A leucine near the end of a helix is the centrepiece of this site on gamma-glutamylcyclotransferase from Sphingomonadaceae. Around it lie small residues, acidic side chains and loop tyrosines.

Target sequence: MERFFFYGTLQRGGGNWRALGIARRARFLGTDRVAGRLFDLGPYPAALLGPPGTIRGELFEAVDPGLIADLDALEGYDPRHPERSEYLRRRVTTRNGTACWAYHYRALPRHARAMPAGVWPAAR

Starting binder sequence: MREEIERQLRELFEEVYSGGFSEEEQAELVGIVRQLFVALLPGVPESEIDRAVESGEKAFEFAKKHLSPIQMNIVILRVKRRIAQLAALQ

Computed backbone of the complex, before any changes:
């Protein structure tokens, strides 16, 4: 089954986690980290994956084979036309060694604010 | 739940197809609806989808017939996200 690393609104209790019914479609595996930089877009974050930086998030393992298509549709990723996609999906290995999918933004808006702690939502 | 999601989708499509968007903006939003129907419904011919997205009424009836409530929610979320992005550019 496919594994996913979520760092934004698809984390447990988030708006899109609820909207897509993630609780019944994937098993929560725990928290982890991936290399990358996190940016605040307001209602949701964006990520650029790869060194430098660290992003904290949550790992899930899909138990519903239809979940990946719904996630791709939600994020705006079309594997046949990545050049038209708003978010891209790529393979990453987490800090704890888990191979999984993560969504990342194609190009960062000029006014995105960096989140150097790598945690969404920002720590209180 | 299903009835509220259908109402939201109907209202959204009414806004997209007859709202105050420029021709270019409307074409982009309709393009997102089309792409979502294609992505979510691989067993439906693209020619049928093309006819469905010709008007808000046709698009809504097509979505009601073919999409689950979760899939309707995905359409709503994606289109609203783009509308918000377009408003931020004004």
């Amino acid at each position: 089954m496919e594994r996913f690393f979520f760092y934004g609104t698809l984390q447990r209790g988030g708006g899109n986690w609820r909207a897509l019914g993630i609780a019944r479609r994937a098993r929560f595996l725990g928290t982890d980290r991936v290399a990358g930089r996190l940016f605040d877009l307001g209602p949701y974050p964006a990520a650029l994956l790869g060194p430098p930086g660290t992003i904290r998030g949550e790992l899930f393992e899909a138990v519903d084979p239809g979940l990946i298509a719904d996630l791709d549709a939600l994020e705006g990723y079309d594997p046949r036309h990545p050049e038209r996609s708003e978010y891209l999906r790529r393979r990453v290995t987490t800090r704890n060694g888990t191979a999984c999918w993560a969504y990342h933004y194609r190009a960062l808006p000029r006014h995105a604010r960096a989140m150097p702690a790598g945690v969404w939502p920002a720590a209180r | 739940m299903r009835e509220e999601i259908e109402r939201q989708l109907r209202e959204l499509f009414e806004e997209v197809y007859s709202g105050g968007f420029s021709e270019e903006e409307q074409a982009e939003l309709v393009g997102i609806v089309r792409q979502l129907f294609v992505a979510l419904l691989p067993g439906v011919p693209e020619s049928e989808i093309d006819r469905a997205v010709e008007s808000g009424e046709k698009a809504f009836e097509f979505a009601k017939k073919h999409l689950s409530p979760i899939q309707m929610n995905i359409v709503i979320l994606r289109v609203k996200r783009r509308i918000a992005q377009l408003a931020a550019l004004q």

That leucine is the target's Leu74, and the binder's fifth helix meets it with Ile74, Leu77 and Arg78. Further along that helix, Arg81 and Gln85 reach the target's Tyr44 and Glu86, while Leu36 and Leu40 of the second helix rest against the target's Ala73. All structures and outcomes here are computed, and none is confirmed by experiment. Each design is built on, and compared with, the best one so far, called the template.

## Design 1: positions 77, 78 and 85

Due to L77Y, R78M and Q85Y, the predicted interaction is severely undermined. The model cannot place this binder reliably, so only the old contacts can guide us. Leu77 and Arg78 cover the target's Leu74 in the template, with Arg78 hydrogen bonding to the backbone of its Ala73 and Gln85 to its Tyr44 and Glu86. Any of the replacements could be responsible.

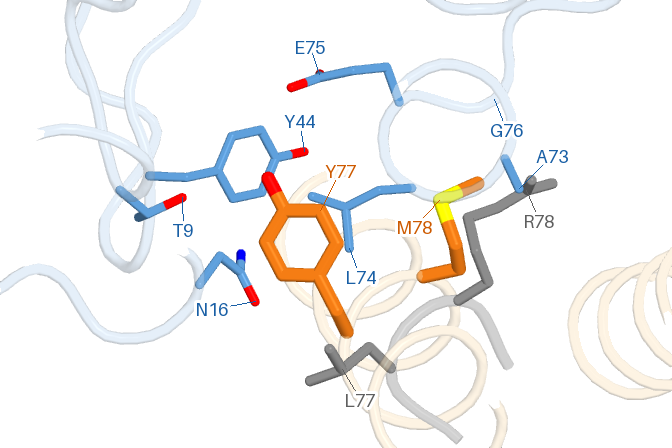
R78M and L77Y near the target's Tyr44, Ala73 and Leu74, with old side chains gray, new ones orange and target residues blue. Only one of the repeated predictions is pictured each time, with dashes for its possible hydrogen bonds; a bond that most other predictions lack is treated as absent in the text.

## Design 2: position 77

For the L77N variant, modelled binding deteriorates. Asn77 still touches the target's Leu74, and the binder's Asn73 now leans on the target's Ala19. In this setting a small amide may cover Leu74 less well than leucine does, though the contacts show no obvious loss.

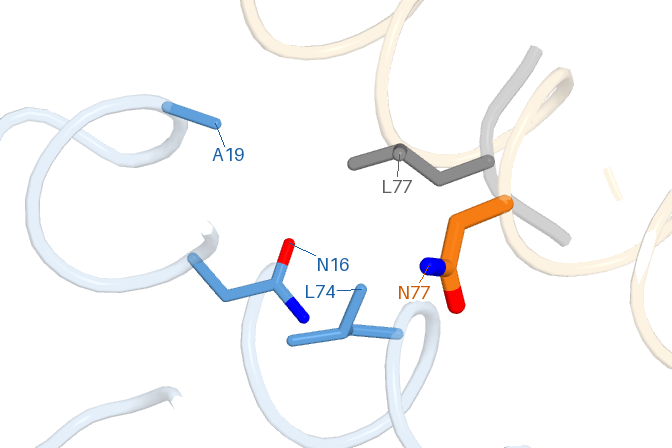
L77N beside the target's Asn16, Ala19 and Leu74.

## Design 3: positions 40, 78 and 85

In silico, L40I, R78Y and Q85E should sharply lower affinity, and no dependable complex emerges. The mutations alter Leu40's contact with the target's Ala73, remove Arg78's charge, and put an acid where Gln85 bonds to the target's Glu86. Charge repulsion is plausible, but the effects cannot be separated.

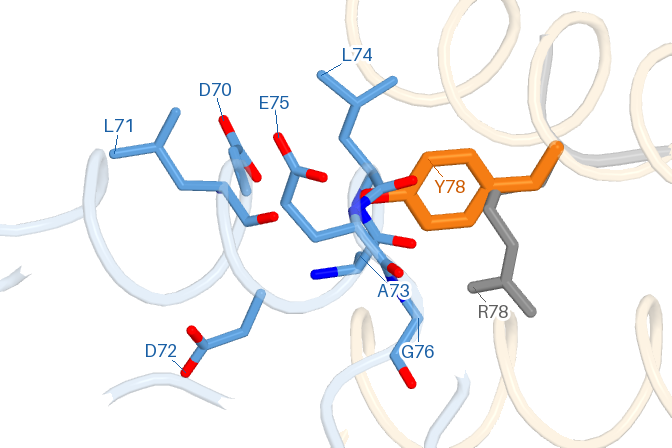
R78Y, laid onto the template's pose, with target residues Asp70 through Gly76.

## Design 4: positions 18, 58 and 70

S18A, K58A and I70V make predicted binding essentially no different, and the template stays. Binder positions 18 and 58 have no lasting target contact before or after. Valine, one carbon shorter than Ile70, still reaches the target's Leu20.

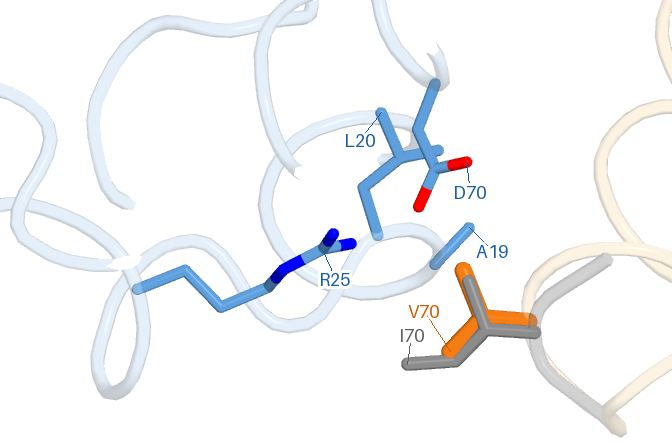
I70V near the target's Ala19, Leu20 and Asp70.

## Design 5: position 78

Due to R78Q alone, the computed interaction is badly undermined, and the binder's placement becomes uncertain. In the template, Arg78 lies along the target's Leu74 and bonds to the backbone of its Ala73. The end of a helix exposes carbonyl oxygens that suit a positive group, and the target's Glu75 and Glu86 are nearby. Glutamine probably lacks the reach and charge for this spot.

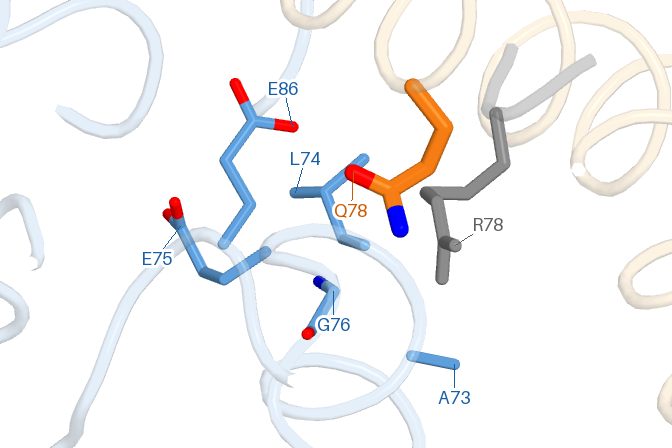
R78Q beside the target's Ala73, Leu74, Glu75 and Glu86.

## Design 6: positions 36, 73 and 78

For the L36M, N73S and R78Y variant, predicted binding deteriorates greatly, again without a trustworthy pose. In the template, Leu36 touches the target's Ala73 and Asn73 only grazes its Ala19. Given design 5, losing Arg78 could be enough, although the other mutations may contribute.

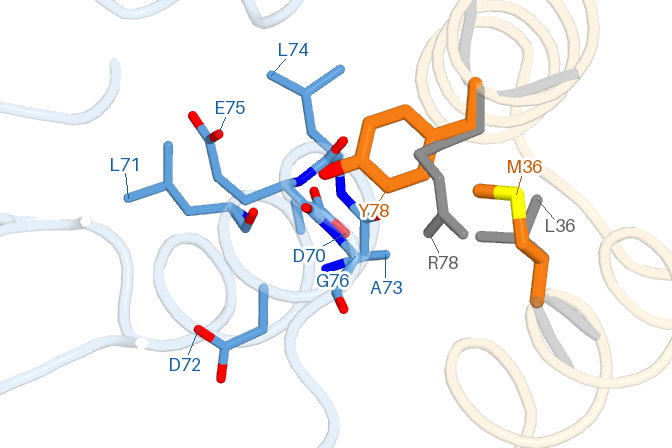
R78Y and L36M, laid onto the template's pose, with target residues Asp70 through Gly76.

## Design 7: positions 77, 78 and 85

In silico, L77Q, R78K and Q85V should lower affinity. Lys78 bonds to the backbone of the target's Leu74 and forms a salt bridge with its Glu86, while the binder's Arg81 trades that partner for Glu75. Gln77 shifts from Leu74 to the target's Asn16 and Ala19, and Val85 touches its Tyr44 but cannot make glutamine's hydrogen bonds. The drop is milder than with neutral residues at 78, hinting that positive charge helps there.

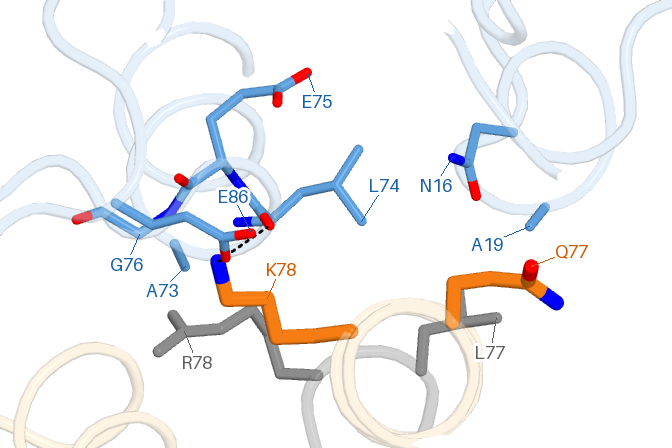
R78K and L77Q among the target's Asn16, Ala19, Leu74 and Glu86.

## Design 8: position 80

K80Q makes predicted binding stronger, and this design becomes the template. Position 80 is on the binder's fifth helix, yet neither lysine nor glutamine holds a steady target contact here. The contacts do not explain the gain.

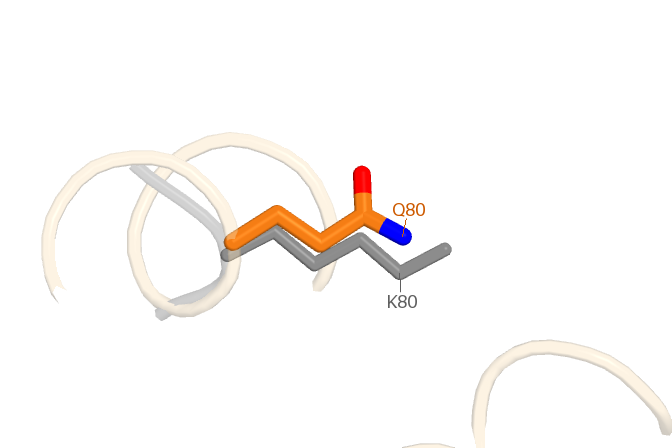
K80Q, with no target residue close enough to be drawn.

## Design 9: positions 35, 53 and 77

Due to Q35R, V53L and L77N, the modelled interaction is greatly undermined. Asn77 keeps leucine's contact with the target's Leu74 and adds a hydrogen bond to its Asn16, while Arg81 gains a salt bridge with the target's Glu75 and contact with its Tyr87. Binder positions 35 and 53 stay clear of the target. These contacts look favorable and leave the decline unexplained.

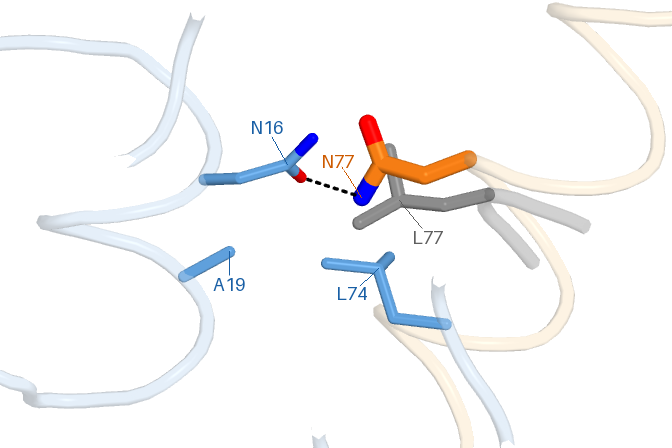
L77N with the target's Asn16, Ala19 and Leu74.

## Design 10: positions 60, 77 and 85

For the F60Y, L77N and Q85L variant, predicted binding improves, and all three mutations enter the template. Asn77 moves from the target's Leu74 to its Asn16. Leu85 gives up glutamine's hydrogen bonds without finding a steady partner, and position 60 remains off the interface. Elsewhere, Arg81 engages the target's Glu75 and Tyr87, and Ala84 settles against its Pro43.

The helix may be seated better, but no single mutation earns the credit. Compare designs 2 and 9: how an Asn77 design fares depends on what accompanies it.

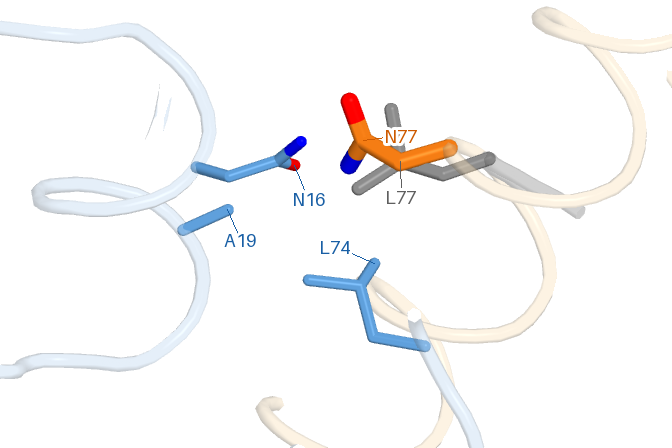
L77N next to the target's Asn16, Ala19 and Leu74.

## Design 11: positions 14, 57 and 89

In silico, E14F, E57R and L89A should raise affinity, so they are carried forward. Positions 14 and 57 make no lasting target contact, but Ala89, unlike the leucine, forms a backbone hydrogen bond with the target's Arg110. The binder's Asn73 exchanges its bond to the backbone of the target's Ala19 for one to Asn16, and Asn77 bonds to the target's Asn16 and Tyr44. Leu36 and Leu40 loosen from the target's Ala73. A smaller residue at 89 may let the helix sit closer, though it is not tested alone.

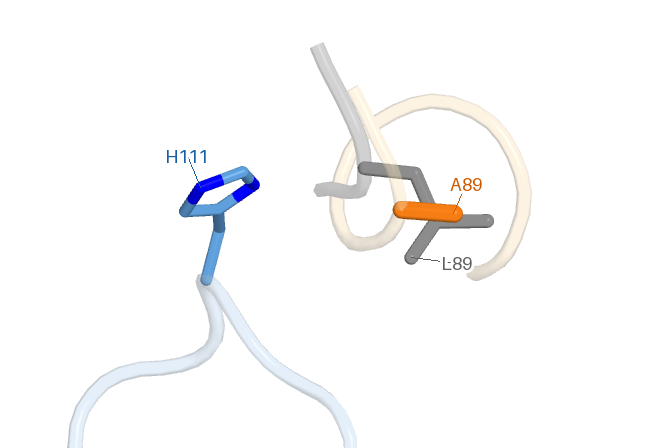
L89A near the target's His111, with the old binder laid onto the new pose.

## Design 12: positions 5, 36 and 62

I5V, L36A and F62L make computed binding stronger, giving a new template. Leu36 only brushes the target's Ala73, alanine drops that contact, and positions 5 and 62 have none. Arg78 loses its bond to the Ala73 backbone, Asn77 its packing against the target's Tyr44, and Ala88 its backbone bond with the target's His111. Such losses cannot account for a gain, which may instead come from packing within the binder.

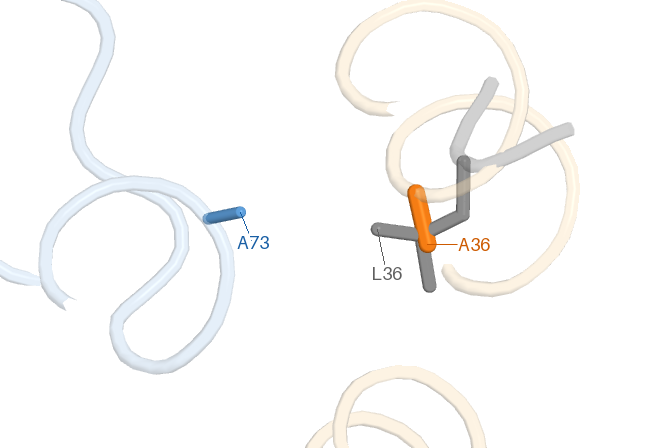
L36A opposite the target's Ala73.

## Design 13: positions 32, 35 and 70

Due to I32V, Q35R and I70V, the predicted interaction is undermined. Val32 loses isoleucine's faint contact with the target's Glu86, and Arg35, like glutamine, skims the target's Arg84, bringing like charges together. Val70 rests on the target's Leu20, where isoleucine lightly touches Ala19, Leu20 and Asp70. Arg78 regains its bond to the target's Ala73 but leaves its Gly76, and Arg81 bonds to the Leu74 backbone. Extra hydrogen bonds evidently need not mean a better design.

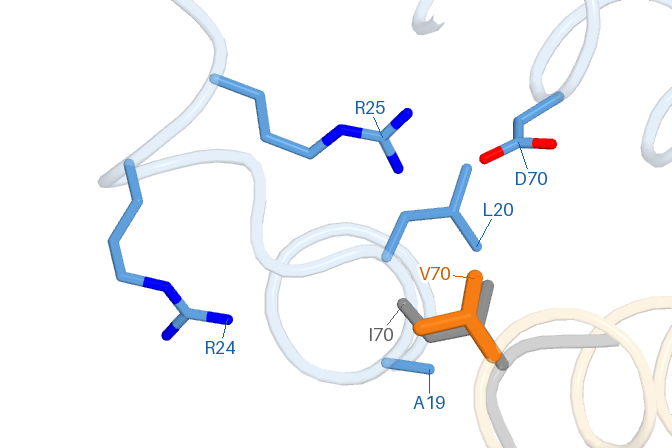
I70V near the target's Ala19, Leu20, Arg24 and Asp70.

## Design 14: positions 35, 53 and 70

For the Q35R, V53L and I70V variant, modelled binding deteriorates. Arg35 again skims the target's Arg84, position 53 stays out of contact, and Val70 keeps only a light touch on the target's Ala19. Since I70V is tolerated in design 4, suspicion falls on Q35R, shared with designs 9 and 13, but it is never isolated.

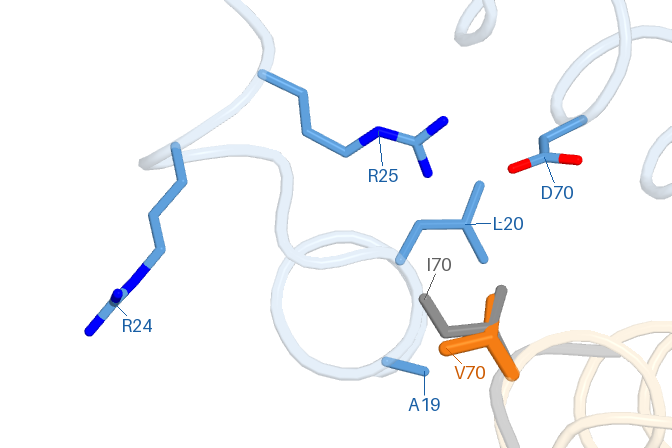
I70V facing the target's Ala19, Leu20, Arg25 and Asp70.

## Design 15: positions 78, 89 and 90

In silico, R78H, A89R and Q90E should lower affinity substantially. In this template, Arg78 lies on the target's Leu74 and Gly76 and forms a salt bridge with its Glu86. Histidine, shorter and mostly neutral, replaces all this with a bond to the backbone of the target's Ala73. Arg89 grazes the target's Arg110 and His111, and Glu90 finds no partner. The binder's Ile74 and Arg82 also lose packing against the target's Asp70 and Glu86, respectively. The result again fits a need for length and charge at 78.

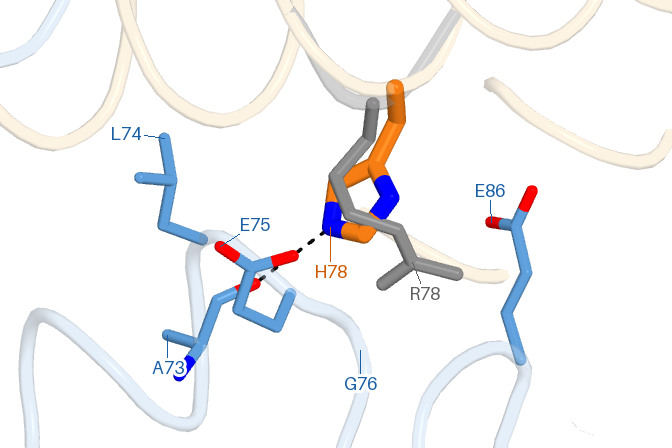
R78H beside the target's Ala73, Leu74, Gly76 and Glu86.

## Design 16: positions 70, 85 and 89

I70V, L85R and A89E make predicted binding much weaker. By now the template's Leu85 nestles among the target's Leu41, Tyr105 and Pro109, and arginine retains only Leu41, probably because a charged group suits this nonpolar patch poorly. Val70 meets the target's Leu20, and Glu89 just reaches its Arg110. Gln80 and Arg82 lose packing against the target's Tyr44 and Glu86, and new bonds from Arg78 and Arg81 to the target's backbone do not compensate.

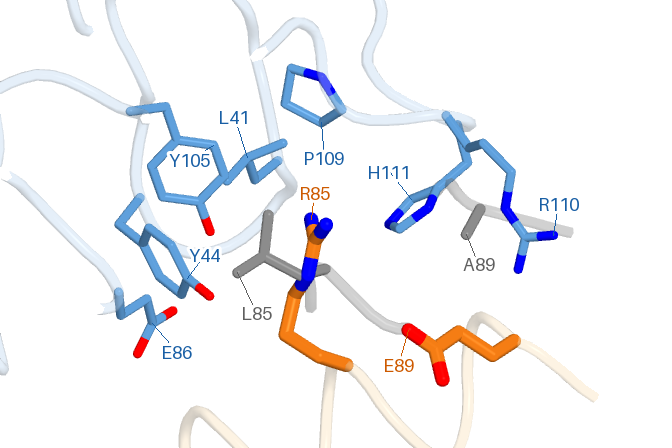
L85R and A89E near the target's Leu41, Tyr105, Pro109 and Arg110.

## What the predictions favor

The best overall is design 12, with a confidently modelled interface and far better predicted binding than the start. It carries I5V, E14F, L36A, E57R, F60Y, F62L, L77N, K80Q, Q85L and L89A.

Final binder sequence: MREEVERQLRELFFEVYSGGFSEEEQAELVGIVRQAFVALLPGVPESEIDRAVESGRKAYELAKKHLSPIQMNIVINRVQRRIALLAAAQ

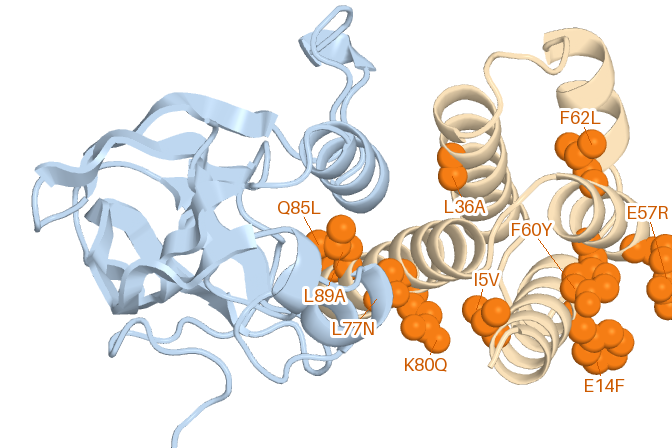
The final complex, with the target pale blue, the binder pale orange and side chains that differ from the start as orange spheres.

The predictions favor a helix that covers the target's Leu74 and offers long, positive side chains to the acids beside it. Arg78 is the best-supported choice and, with Arg81 and Arg82, forms salt bridges to the target's Glu86. Arg81 also pairs with the target's Glu75 and lies against its Tyr44 and Tyr87.

Around these, the favored design uses amides: Asn77 bonds to the target's Asn16 and Tyr44, and Gln80 ends up bonding to Tyr44 too. Nonpolar residues complete the fit, with the binder's Ile74 on the target's Asp70, Ala73 and Leu74, Leu40 on Ala73, Ala84 on Pro43, and Leu85 among Leu41, Tyr105 and Pro109.

Above all, the predictions argue against replacing Arg78. More tentatively, since these mutations come only in groups, they disfavor charged residues at binder positions 85 and 89 and arginine at 35.